The target was the UPF0235 protein COY37_10660 from Actinomycetota.

Target sequence: MYASPYSNGTLLNVWIQPRASRTIIVGVHGDSIKIAVKSPPVEGKANEECIELLSHILGLPKRQLAIKSGHQGRHKTIYIEGMTPEKIVAGLEGAMKGM

Starting minibinder sequence: SRVRRLRRRVGEMIPELKEDMDELAEKVKGSKELRRRLREFVEKVDDVVEAIYDEEEESGGNPSEEQLREGIRALEELKREFEELKRELLRELQ

Predicted structure:
């Protein structure tokens, strides 16, 4: 499961696919949610675009989302403060269906 | 169950290794050559993680105990390789 309880929120396992034609939630990939981003895999840009997408979909300010691990590379964990795994899954599934 | 415990172990090992690689990345960020060598290793790690995820998808989300143990062994080997790389890169910073 790609979302699990952690501290006062949720840890989200993410697999980033950079240089995509669209920035979207692609679907489940193993134990992660795969997120395509348009940004190149230059450090910081893909991470920021991922955070912006999640912030928008979940309706949370960016300060409630932080990369906990995997600042480099494709696999990351993102801490999302103040939202349960169930609500996050529902929001992401909704975004996948709207795409 | 044993499968659930092994899945949890895999799920913990990946971010643990990623955190360690993040820490080394901060230490070598001032060297283009050392950053490049670390990025190559991160790519190798991600290839192994992708293979683990591909196996999980092929089993419909129900990987066997053997598949999970193979994934753990691969992650343990990556951790050992990382420790060697870390020693090399930190030595070259001096």
């Amino acid at each position: 499961m790609y979302a699990s309880p952690y501290s006062n929120g949720t840890l989200l396992n993410v697999w980033i696919q950079p240089r995509a034609s669209r920035t979207i939630i692609v679907g489940v990939h193993g134990d992660s949610i795969k997120i395509a981003v348009k940004s190149p895999p230059v450090e910081g840009k893909a991470n920021e675009e991922c955070i912006e997408l999640l912030s928008h979909i979940l309706g949370l300010p960016k300060r409630q989302l932080a990369i906990k691990s995997g600042h480099q590379g494709r696999h990351k964990t993102i801490y999302i403060e103040g939202m349960t795994p169930e609500k996050i899954v529902a929001g992401l599934e909704g975004a996948m269906k709207g795409m | 169950s044993r499968v659930r415990r092994l899945r949890r172990r895999v799920g913990e090992m990946i971010p643990e290794l990623k955190e360690d690689m993040d820490e080394l990345a901060e230490k070598v960020k001032g060297s283009k050559e050392l950053r490049r060598r670390l990025r190559e290793f991160v790519e190798k790690v991600d290839d192994v993680v992708e293979a683990i995820y591909d196996e999980e998808e092929e089993s419909g989300g129900n990987p066997s105990e053997e598949q999970l143990r193979e994934g753990i062994r691969a992650l343990e080997e990556l951790k050992r390789e990382f420790e060697e790389l870390k020693r090399e890169l930190l030595r070259e910073l001096q």

All structures and binding outcomes here were predicted by computation, and none was measured.

The first step put phenylalanine in place of the binder's Pro15, isoleucine in place of Val49 and asparagine in place of Glu57. The result was a better predicted binder and became the best design so far. On helix 1, Phe15 extended proline's contact with the target's Thr77 to Lys68 and Ser69. On helix 2, Ile49 reached the target's His75 as well as Trp15, while Asn57 kept a hydrogen bond to the Gly30 backbone but let go of His29. Broader nonpolar packing probably helped, and all three mutations were carried forward.

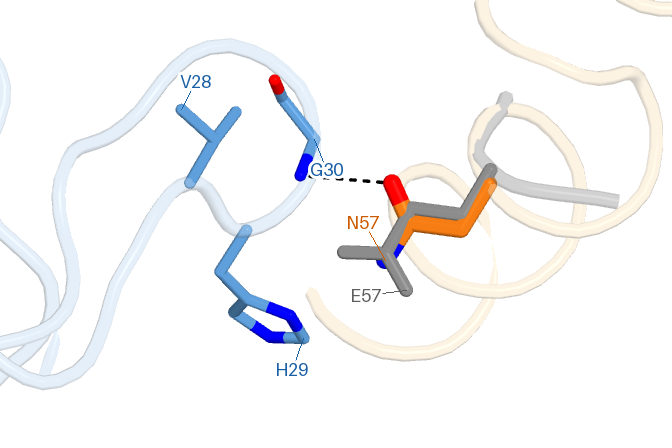
Asparagine in place of Glu57 near the target's Val28, His29 and Gly30, with the old side chain gray, the new one orange and target residues blue. Dashes in these pictures mark polar contacts in a single prediction; the text counts only contacts that most of the models share.

Serine in place of Glu43, leucine in place of Ile49 and lysine in place of Glu50 were together computed to be strongly unfavorable. Leu49 kept isoleucine's partners, but both glutamates' salt bridges to the target's Arg74 disappeared, as did that of the binder's Asp46. Removing acids and adding a positive charge beside an arginine was the likely cost.

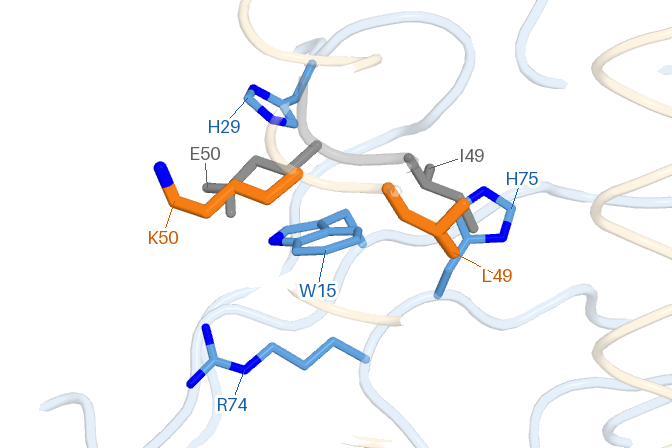
Leucine in place of Ile49 and lysine in place of Glu50, with the target's Trp15, His29, Arg74 and His75.

With asparagine in place of Ile14, threonine in place of Asp22 and phenylalanine in place of Asp47, the design was a much poorer predicted binder. It could not be placed reliably on the target. The original residues had, respectively, touched the target's His75, hydrogen-bonded to Gly70 and His71, and paired with Arg74. Which loss mattered most was unclear.

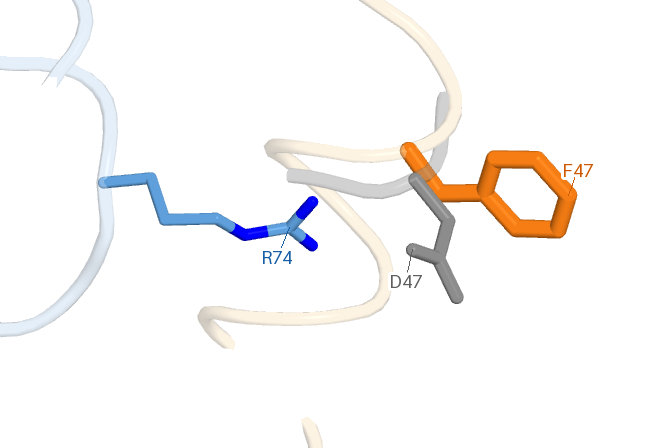
Phenylalanine in place of Asp47 beside the target's Arg74, with the variant overlaid on the earlier pose.

Lysine in place of Arg7, on helix 1, was computed to be unfavorable. Arginine had formed a salt bridge with the target's Asp31, whereas lysine found no lasting partner. The charge was the same, so arginine's longer reach and broad guanidinium group probably mattered.

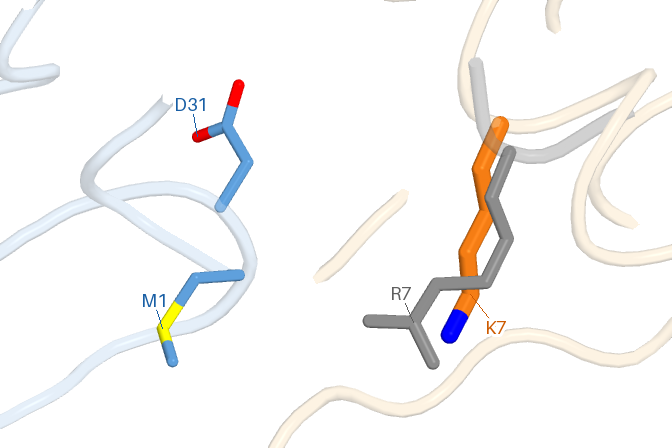
Lysine in place of Arg7, with the target's Met1 and Asp31.

The next step combined alanine in place of Glu43, phenylalanine in place of Asp47 and valine in place of Ile49, giving a far poorer predicted binder. No dependable arrangement of the complex emerged. The mutations removed acids that had paired with the target's Arg74 and shortened the side chain lying against Trp15 and His75, and any of them could have contributed.

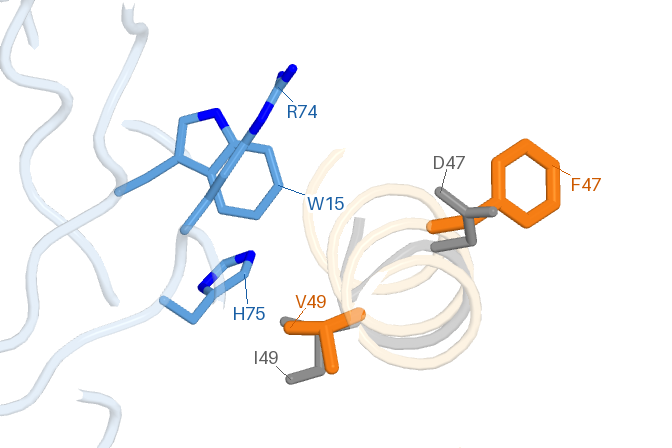
Valine in place of Ile49 and phenylalanine in place of Asp47, with the target's Trp15, Arg74 and His75.

Serine in place of Asp46, lysine in place of Glu56 and glutamate in place of Asn57 were computed to be highly unfavorable as a set. Asp46 had held the target's Arg74 by both backbone and side chain, but serine only grazed it. Lys56 and Glu57 lost their predecessors' contacts with the target's Gly30. Helix 2 thus appeared to loosen from both target loops.

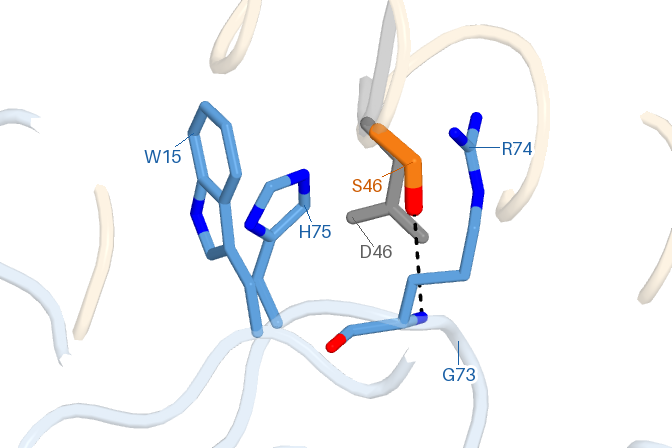
Serine in place of Asp46, with the target's Trp15, Gly73, Arg74 and His75.

Isoleucine in place of Phe15 made a poorer predicted binder. Like the original proline, it reached only the target's Thr77, giving up Lys68 and Ser69. The binder's Glu19 regained a salt bridge to Lys68 that had vanished in the first step, but this apparently did not make up for the ring's wider coverage.

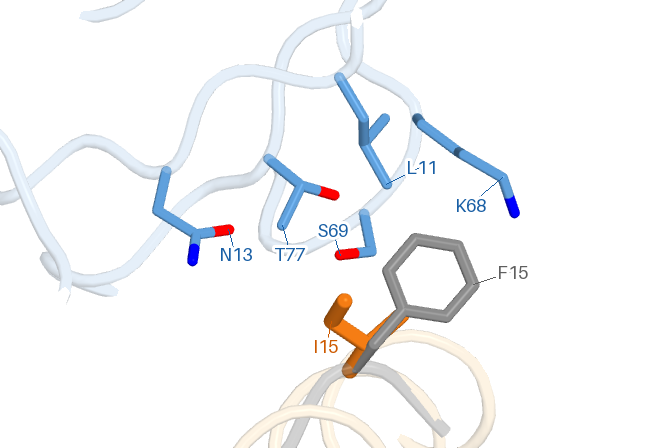
Isoleucine in place of Phe15, with the target's Leu11, Asn13, Lys68, Ser69 and Thr77.

Lysine in place of Arg7 and isoleucine in place of Phe15 were then joined by glutamate in place of Asp46, and the combination was computed to be very unfavorable. Its position on the target was uncertain. The first two mutations had each been detrimental alone, so the effect of lengthening the acid beside the target's Arg74 could not be separated out.

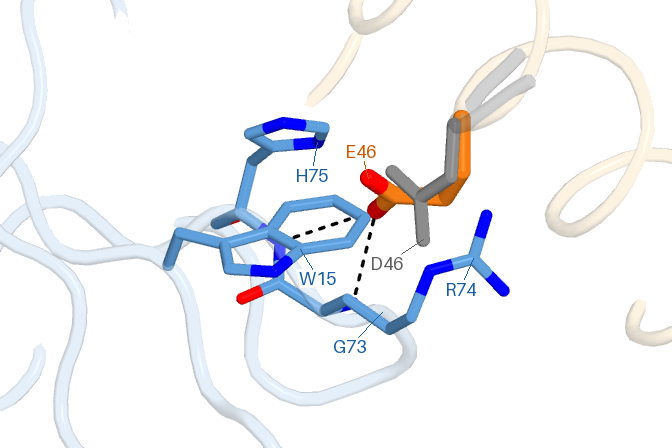
Glutamate in place of Asp46, with the target's Trp15, Gly73, Arg74 and His75.

On helix 1, asparagine in place of Ile14, leucine in place of Lys18 and histidine in place of Glu19 produced a much poorer predicted binder. Asn14 still touched the target's His75, though with a polar side chain, and His19 was as marginal as the glutamate had been. Leu18 lost lysine's contact with the target's Ser69 and its hydrogen bond to the His75 backbone, a plausible part of the decline.

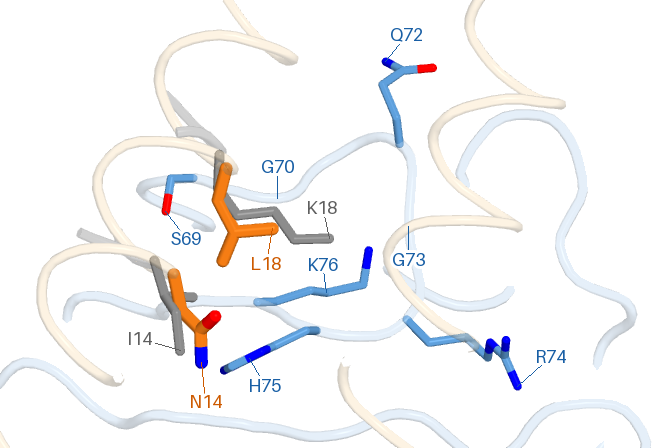
Leucine in place of Lys18 and asparagine in place of Ile14, with the target's Ser69, Gly70 and Gln72 to Lys76.

Phenylalanine in place of Glu56 was computed to be strongly favorable, and this variant became the best design so far. Glutamate had rested on the target's Gly30, close to the like charge of Asp31, whereas the neutral ring lay against both. Relief of repulsion and added packing probably worked together. Nearby, the binder's Asp54 gained a hydrogen bond to the target's His29, while Tyr53 lost one to Ser32.

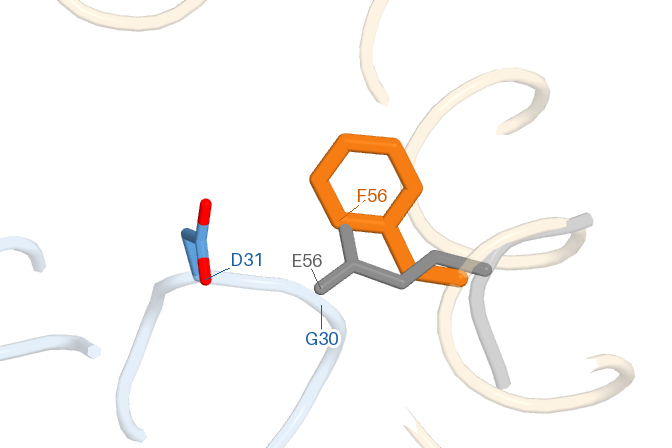
Phenylalanine in place of Glu56, with the target's Gly30 and Asp31.

Phenylalanine in place of Tyr53 gave a poorer predicted binder. The ring still lay against the target's His75 and the stretch from His29 to Ser32, but the hydrogen bond to His75 and the contact with Trp15 were gone. Tyrosine's hydroxyl seemed to anchor the ring in this partly polar site.

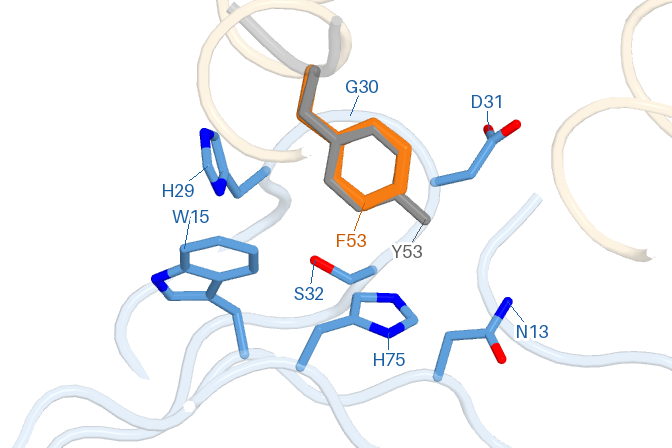
Phenylalanine in place of Tyr53, with the target's Asn13, Trp15, His29 to Ser32 and His75.

Glutamine in place of Asp46 was computed to be sharply unfavorable. It hydrogen-bonded to the backbone of the target's Arg74 and His75 but could not form aspartate's salt bridge. Helix 1 contacts shifted too, with the binder's Ile14 leaving His75. Both the lost charge and the extra length may have disturbed the fit.

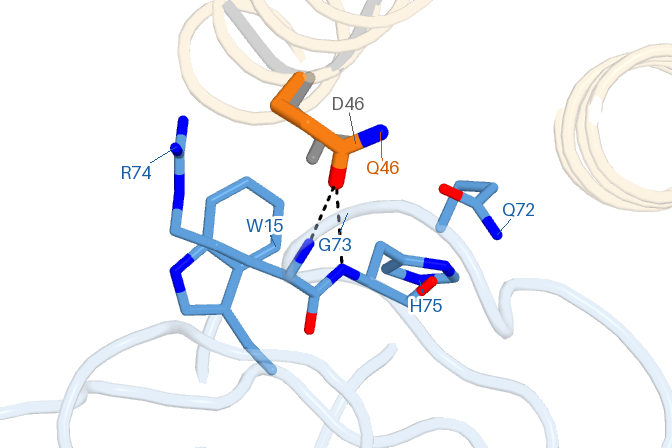
Glutamine in place of Asp46, with the target's Trp15 and Gln72 to His75.

A design with glycine in place of Asp22, serine in place of Asp46 and histidine in place of Tyr53 was a far poorer predicted binder. No trustworthy complex was obtained. The aspartates had gripped the target's loop at Gly70, His71 and Arg74, and tyrosine had spanned Trp15, His75 and the other loop, so several anchors were altered at once.

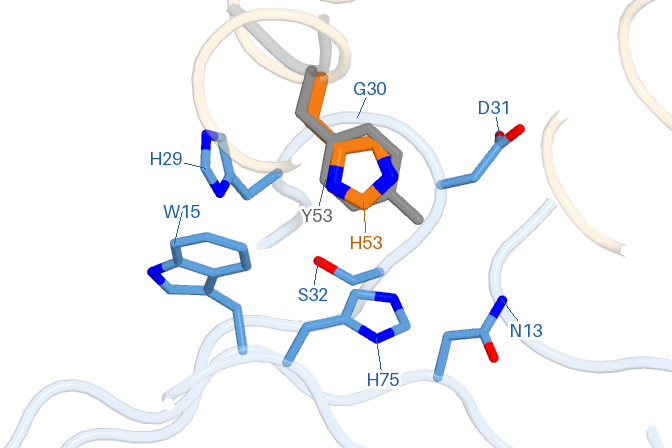
Histidine in place of Tyr53, overlaid on the earlier pose, with the target's Asn13, Trp15, His29 to Ser32 and His75.

Valine in place of Ile14, leucine in place of Glu43 and glutamate in place of Asp46 were jointly computed to be very unfavorable. Val14 scarcely reached the target's His75, and Leu43 gave up the link to Arg74. Glu46 preserved the salt bridge to Arg74, yet the binder's Glu50 lost its own, and Ile49 and Tyr53 lost packing. The longer acid may have displaced helix 2, although it was not tested alone.

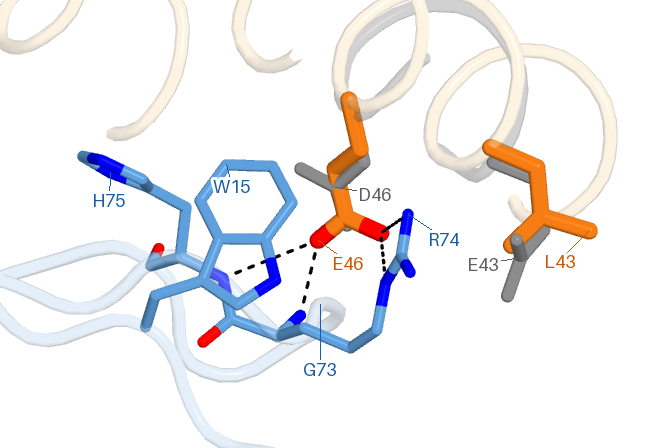
Glutamate in place of Asp46 and leucine in place of Glu43, with the target's Trp15, Gly73, Arg74 and His75.

Asparagine in place of Lys18 was computed to be about neutral and was not kept. It retained the hydrogen bond to the backbone of the target's His75 and added one to that side chain, suggesting that hydrogen bonding mattered more here than charge. The binder's Asp46 and Asp47 lost their salt bridges to the target's Arg74 without evident cost, which the contacts did not fully explain.

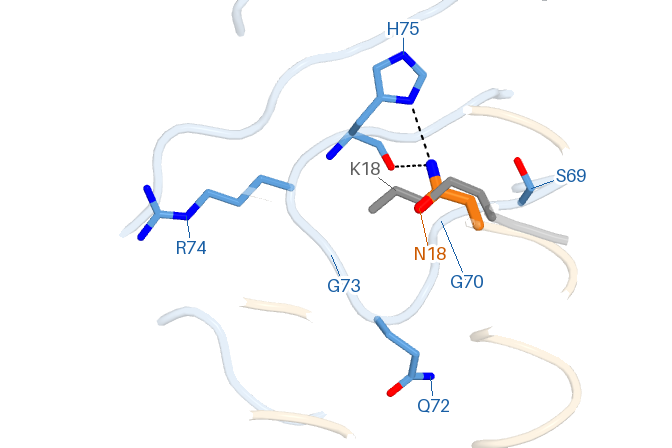
Asparagine in place of Lys18, with the target's Ser69, Gly70 and Gln72 to His75.

Arginine in place of Asp47 yielded a poorer predicted binder. Aspartate had paired with the target's Arg74, while arginine made no stable contact, and the salt bridge from the binder's Asp46 also lapsed. A positive charge probably weakened the acidic patch facing Arg74.

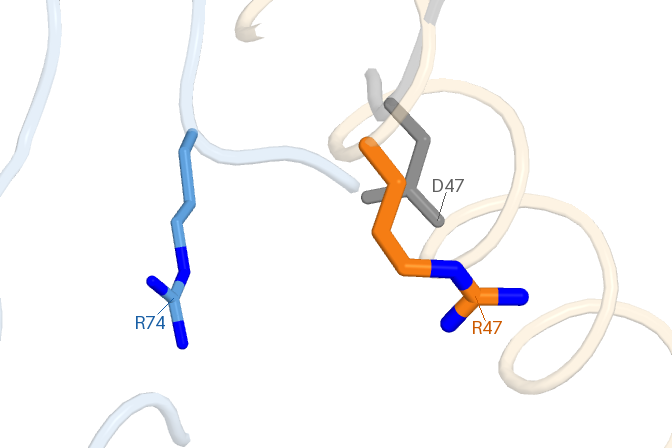
Arginine in place of Asp47 beside the target's Arg74.

Proline in place of Phe15, asparagine in place of Asp46 and glutamate in place of Asn57 were computed to be strongly unfavorable. The binding mode was left unresolved. Two mutations restored starting residues, and the third removed a charge beside the target's Arg74 without changing size, but their shares could not be distinguished.

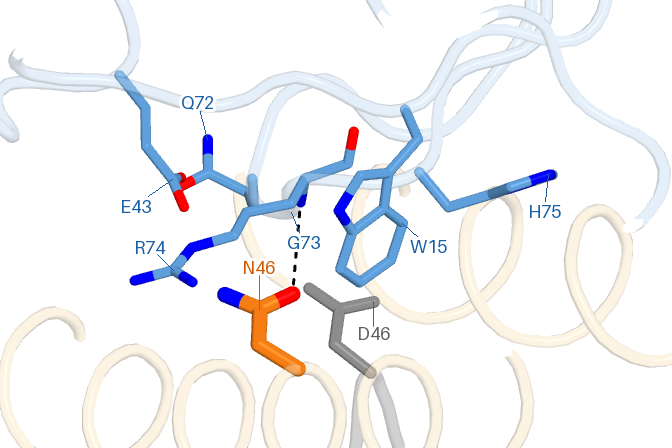
Asparagine in place of Asp46, with the target's Trp15, Glu43 and Gln72 to His75.

The best design overall carried Phe15, Ile49, Phe56 and Asn57. It was a far better predicted binder than the starting design, with a confidently modelled interface.

Final sequence: SRVRRLRRRVGEMIFELKEDMDELAEKVKGSKELRRRLREFVEKVDDVIEAIYDEFNESGGNPSEEQLREGIRALEELKREFEELKRELLRELQ

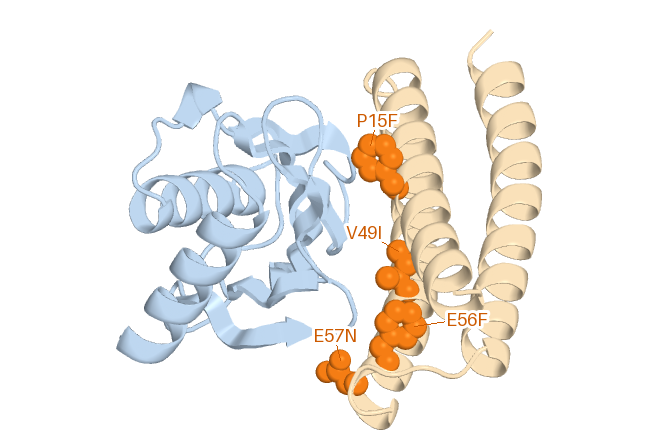
The whole final complex, with the target pale blue, the binder pale orange and side chains that differ from the start as orange spheres.

For this target, the predictions favored an acidic face on helix 2, with Glu43, Asp46, Asp47 and Glu50 around the target's Arg74. Every design that replaced Asp46 fared much worse, though only glutamine was tried alone. The predictions also favored aromatic binder residues: Phe15 over the target's Lys68, Ser69 and Thr77, Phe56 against Gly30 and Asp31, and Tyr53 with its hydroxyl bonded to His75. Arginine suited binder position 7, opposite the target's Asp31, and a hydrogen bond donor, lysine or asparagine, suited position 18. The binder's Ile14 and Ile49 supplied nonpolar packing, and Asp22 and Asn57 bonded to the target's loop backbones, but none of these was tested singly. The changes to avoid were positive charge or fewer acids near the target's Arg74, an acid at binder position 56, a smaller side chain at position 15 and loss of the Tyr53 hydroxyl.